Client: The target is a VapC toxin family PIN domain ribonuclease from Cytophagales: MAKPINFLLDSNIWLERLLEQEKSEEVGQLLATVPAHQLGISDFSLHSIGVILFKLKRAELFNRFITDLFSEGNVMLYRLSVNEHVTMLDVSSRYNLDFDDSYQYQLTKRNGLEFVTFDSDFNRTDLMPLSPLTALELFRKL

My starting nanobody, numbered sequentially rather than by an antibody scheme, is: QVQLQESGGGLVQAGGSLRLSCAASGNEFDLALIGWYRQAPGKEREFVAAIVTSGSTEYADSVKGRFTISRDNAKNTVYLQMNSLKPEDTAVYYCASRRNLYWGQGTQVTVSS

Structure prediction before any mutation:
């Protein structure tokens, strides 16, 4: 039996689709092909997206997003425990990452996830960050 | 079990080229995504490039346009063609399979000015 693969999608990936930006279709193909329970979002990303959409006067889009991910889908919600926050300074200092990126790094490593992002800051890390299209191709080969 | 063996490193002058090889063996799941990383003295390992069995690639911004990753699936070998080398590219280069579960022993690349 093939080992399951689970993806953590960075905030910029979700926003690309939600705000119909240049690479929205690329993200859409990943979301349409990978089963929802193999897609993940961090609690940090969820809150960041909420802040952004409310500032844009798009609270209804945030409600739809929540419904699509969790009520109609089974997208995984990842969060660090209280104790896991203690190590954030070490990660941040080691890779020169801000808090946001350090949080995503920790979730990725601790849960054995494949990280999908458009952010080049992760090139400084020992992660293997993936674009949505590369993540989709990896999923299809499994 | 995955085994990875790097080769092709050496000393080269700035502006020169090297081609690294990663001979890989193991199950197809763990070999589906292979990447190159590098570690300069006093620094953490950093991502360089990755390739999926299908041929899709990812590159770090610092090497984009200068390095090309490729693979020969029949030989289970991944290559890193490094052109227009700079002193900043001096590092031990490692190949790794999916999620850094398996690493090679590394090959030294030294770029002199």

Consultant: Every structure and binding outcome here is a computed prediction, not a measurement.

Client: How does binding shift, if at all, with N100S?

Consultant: It is predicted to shift downward. The binder's Asn100, in CDR3, hydrogen-bonds to the backbone of target Asp126. Serine may be too short to do so, though the variant has no reliable pose to confirm that.

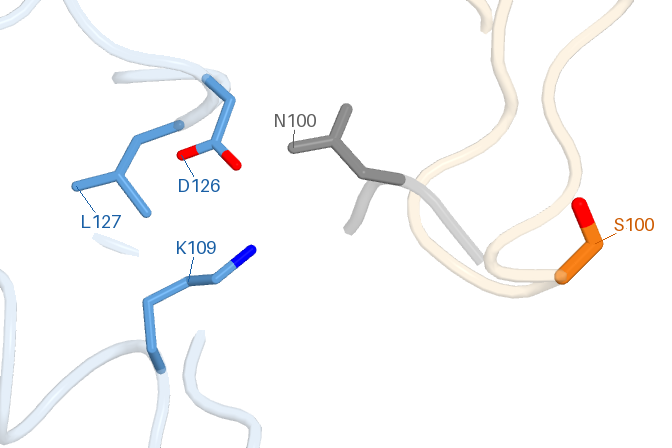
N100S overlaid on the parent's pose near Lys109, Asp126 and Leu127, with the old side chain gray, the new orange and target residues blue. These views use one predicted model apiece and draw its polar contacts as dashes; the text counts only contacts that most of the models share.

Client: Does F29Y bind more tightly than the parent?

Consultant: Yes, more tightly in the model, so it becomes the parent. In CDR1, Phe29 rests against target Lys3 and Leu142. Tyrosine keeps Leu142, trades Lys3 for Pro4 and hydrogen-bonds to Pro4's backbone, which plausibly explains the gain.

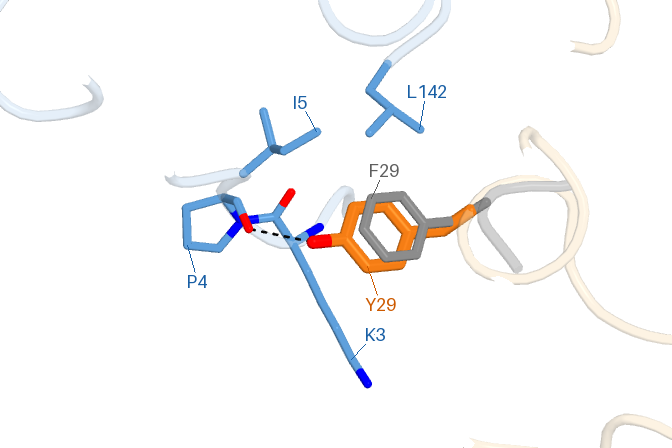
F29Y near target Lys3, Pro4 and Leu142.

Client: On this parent, does N100S weaken or strengthen the association?

Consultant: It is predicted to weaken it. Ser100 loses the bond to target Asp126 and finds no lasting partner, supporting the idea that it lacks reach. Binder Glu44 and Ser56 also shed contacts. Asn100 stays.

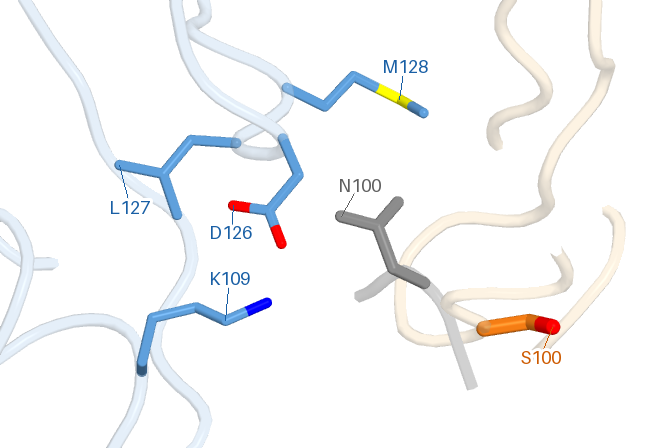
N100S near target Lys109, Asp126 and Met128.

Client: Does E58D/R99I outperform the parent?

Consultant: No, it is predicted to underperform badly. The parent's Glu58, in CDR2, hydrogen-bonds to target Ser131 and Thr134, while Arg99, in CDR3, bonds to the backbone of target Gly112. Aspartate is shorter and isoleucine's side chain cannot hydrogen-bond, so either could be responsible, but no dependable pose emerges.

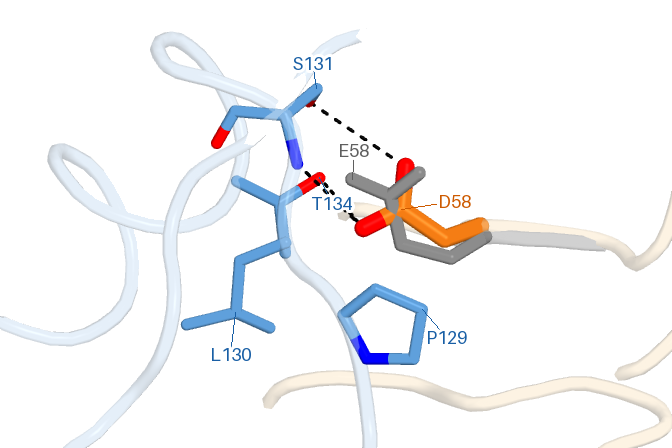
E58D near target Leu130, Ser131 and Thr134.

Client: Does A50G/S56A compromise recognition of the target?

Consultant: No, predicted recognition improves, and both CDR2 substitutions carry forward. Gly50 nearly gives up alanine's contact with target Met128. Ala56 sits against target Thr134 and Glu137, where serine made hydrogen bonds, and binder Asn100 switches from target Asp126 to Lys109. Those serine bonds seem dispensable, but the contacts don't clearly explain the gain or assign the credit.

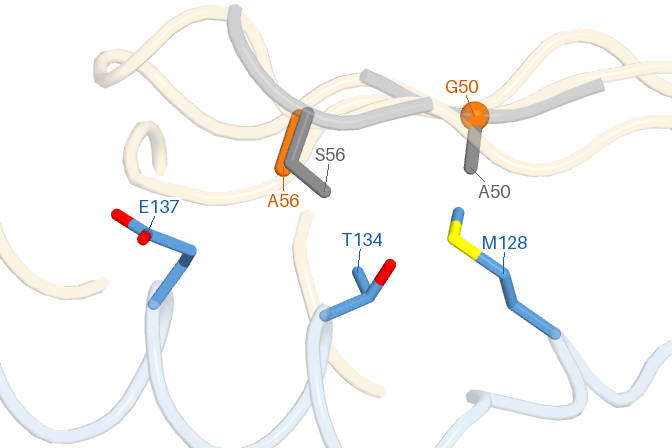
S56A and A50G near target Met128, Thr134 and Glu137.

Client: Is V52L/Y59A an improvement over the parent?

Consultant: No, it's a large predicted step backward. In CDR2, Val52 contacts target Leu138. Leucine also reaches Thr134 and Glu137, but binder Ala56 loses both, suggesting crowding. Tyr59 has no stable target contact and Ala59 only grazes target Asn123, though removing the ring might unsettle the nanobody itself.

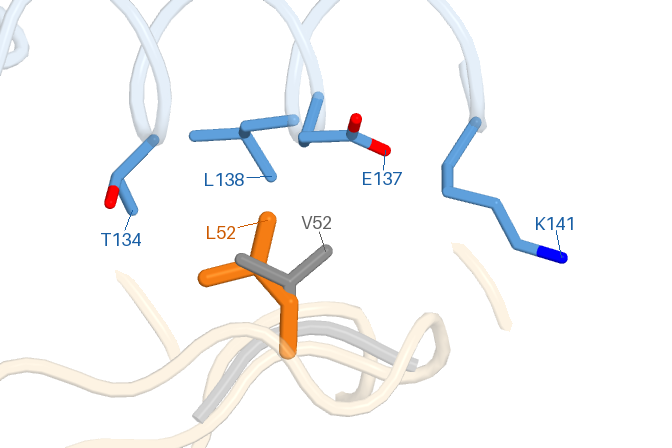
V52L near target Thr134, Glu137 and Leu138.

Client: Which way does binding move with N100Y?

Consultant: Sharply downward, by prediction. Tyr100 lies against target Lys109 and Leu127 but loses asparagine's hydrogen bond to Lys109, and neighboring binder Arg99 leaves target Gly112. With serine also falling short, this spot seems to suit a medium-sized polar side chain.

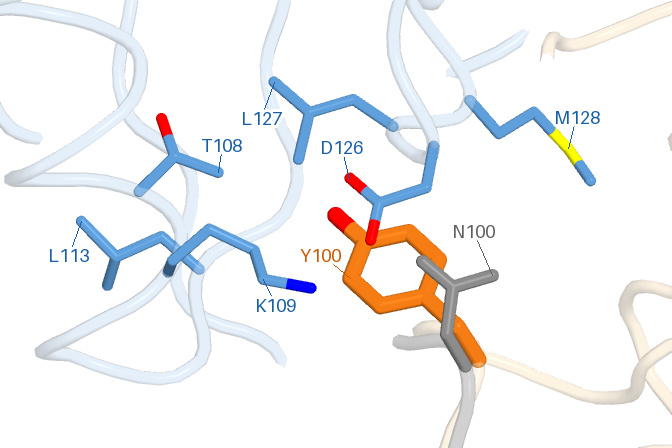
N100Y near target Lys109, Asp126 and Leu127.

Client: Does E28N bind more tightly than the parent?

Consultant: No, about as tightly in the model, and the parent stays. Glu28, in CDR1, only brushes target Lys141 and Leu142, and asparagine makes no persistent contact, so this peripheral charge probably contributes little.

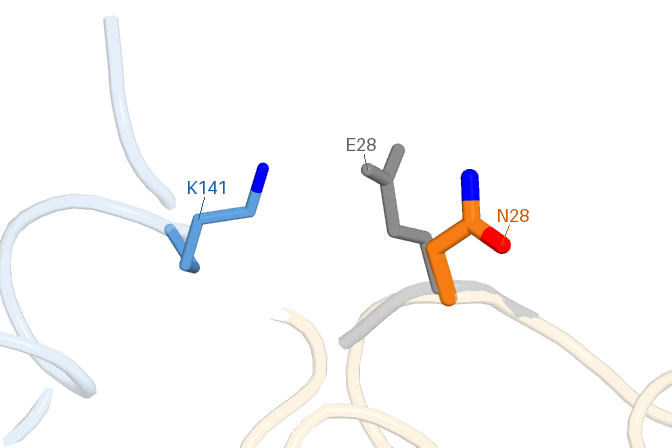
E28N near target Lys141.

Client: Does V52F/R98K weaken or strengthen the association?

Consultant: It is predicted to weaken it greatly. The parent's Val52 and its CDR3 residue Arg98 both touch target Leu138, and Arg98 forms a salt bridge with target Glu114. Phenylalanine may be too bulky, and lysine keeps the charge without arginine's broad, flat tip. With no trustworthy pose, both explanations are tentative.

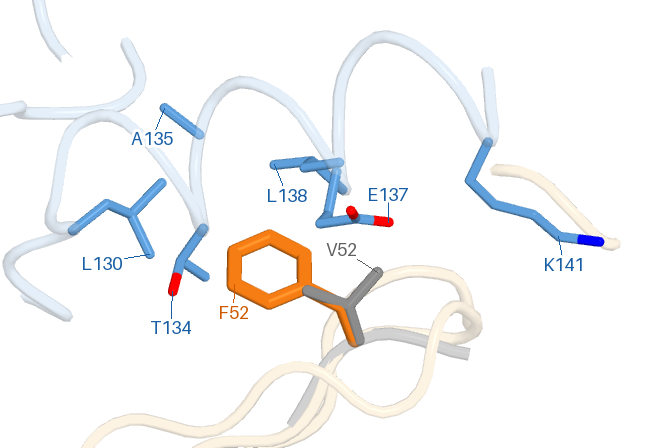
V52F overlaid on the parent's pose near target Thr134, Glu137 and Leu138.

Client: Would you say Y29W/V52Q outperforms the parent?

Consultant: No, its predicted binding is far poorer. Tryptophan lacks the hydroxyl with which Tyr29 probably bonds to target Pro4, and glutamine puts a longer, polar group where Val52 meets greasy target Leu138. The model settles on no convincing pose, so the cause stays open.

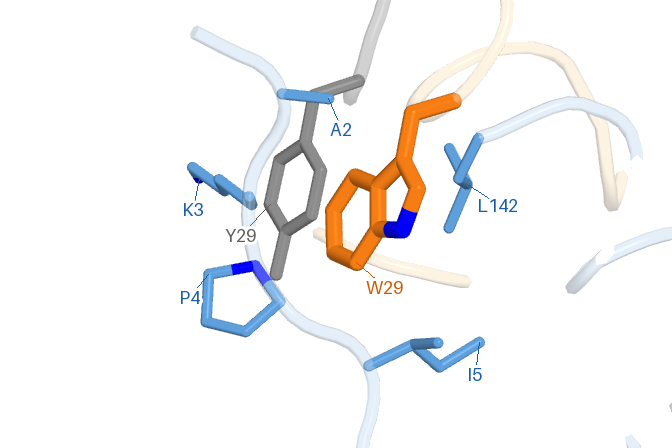
Y29W near target Lys3, Pro4 and Leu142.

Client: Does Y29D/T57N compromise recognition?

Consultant: No, predicted recognition improves greatly, making this the parent. Asp29 still touches target Pro4 and Leu142, while the hydrogen bond to Pro4's backbone now comes from binder Arg98. Binder Asn100 returns from target Lys109 to Asp126. In CDR2, Asn57 only skims target Thr134, as threonine does. A smaller residue 29 may make room for Arg98, but neither substitution is tested alone.

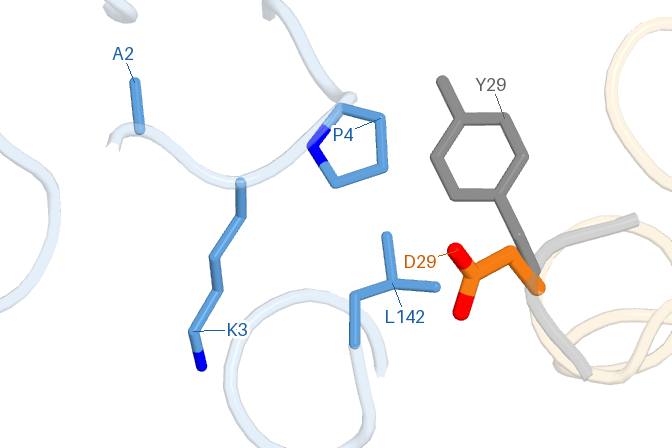
Y29D near target Lys3, Pro4 and Leu142.

Client: Is S54A an improvement over that parent?

Consultant: No, it's a major setback in the prediction. Ser54, in CDR2, hydrogen-bonds to target Glu137 and touches Lys141. Alanine contacts both but cannot make that side-chain bond. The backbones of binder Gly55 and Ala56 bond to Glu137 instead, apparently without compensating, so the hydroxyl looks important.

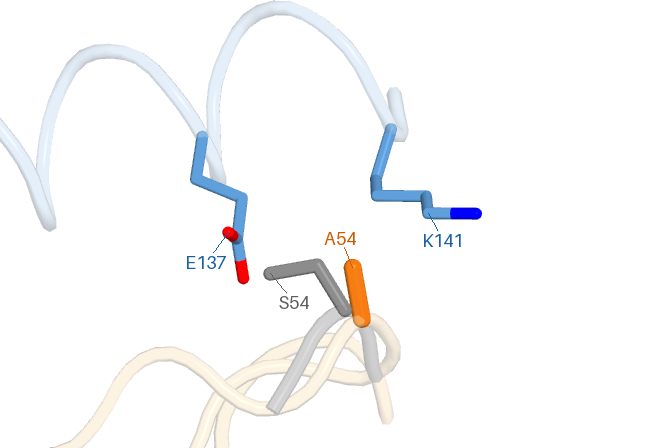
S54A near target Glu137 and Lys141.

Client: How does binding shift with D29F/G50A?

Consultant: It is predicted to fall steeply. Phe29 adds target Lys3 to its contacts, and Ala50 regains target Met128. However, binder Arg98 loses its bond to target Pro4 and its contact with Leu138. Restoring these starting residues may displace the arginine, though their effects can't be separated.

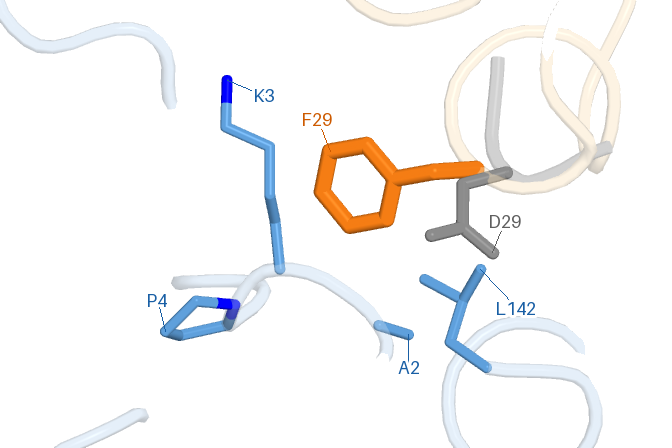
D29F near target Lys3, Pro4 and Leu142.

Client: Does D29F/R99K bind more tightly than the parent?

Consultant: No, far less tightly in the model. Phe29 touches target Pro4 and Leu142 just as aspartate does, and Lys99 keeps arginine's contact with target Gly112, so the contacts don't explain the drop. Phe29 is a suspect because the previous variant shares it, but Lys99 could contribute.

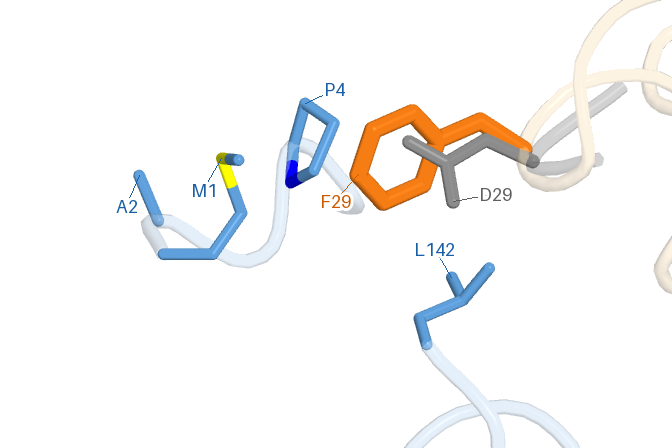
D29F near target Pro4 and Leu142.

Client: Does R98D/N100Y weaken or strengthen the association?

Consultant: It is predicted to weaken it severely. Asp98 gives up arginine's contacts with target Pro4 and Leu138 and replaces the Glu114 salt bridge with two neighboring negative charges. Tyr100 loses the bond to target Asp126 and gains no stable partner. Repulsion probably hurts, but N100Y is also costly alone on an earlier parent.

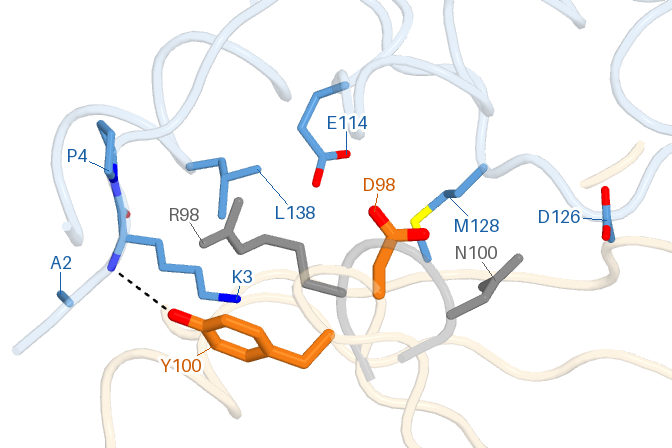
R98D and N100Y near target Pro4, Glu114, Asp126 and Leu138.

Client: Which design comes out best overall?

Consultant: The parent produced by Y29D/T57N. It differs from the start by F29D/A50G/S56A/T57N and is predicted to bind far better, with a confidently modelled interface: QVQLQESGGGLVQAGGSLRLSCAASGNEDDLALIGWYRQAPGKEREFVAGIVTSGANEYADSVKGRFTISRDNAKNTVYLQMNSLKPEDTAVYYCASRRNLYWGQGTQVTVSS

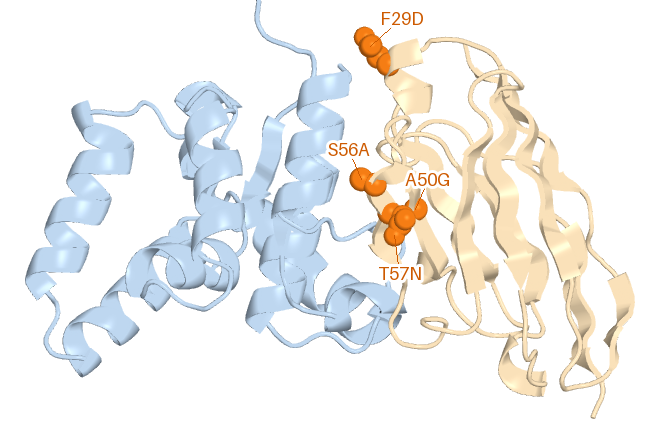
The final complex, with the target pale blue, the binder pale orange and side chains that differ from the start as orange spheres.

Client: What does this target want from a binder?

Consultant: The predictions favor well-placed polar side chains, most clearly binder Ser54 for target Glu137 and Asn100 for the target's Asp126 backbone. Paired substitutions also point to binder Arg98 for target Glu114 and Pro4, Glu58 for target Ser131 and Thr134, and a compact, hydrophobic Val52 against target Leu138. Binder Asp29 with Asn57, and Gly50 with Ala56, are favored as pairs.

The binder's framework contributes too, though no trial probes these contacts: Phe47 makes backbone hydrogen bonds with target Asn123 and Thr125, Tyr37 meets target Asp126, and Asp61 bonds to target Ser120.

On the binder, the predictions argue against removing the hydroxyl at 54 or placing serine or tyrosine at 100. Less conclusively, they disfavor enlarging residue 52, returning to phenylalanine at 29, and putting a negative charge at 98, opposite the target's Glu114.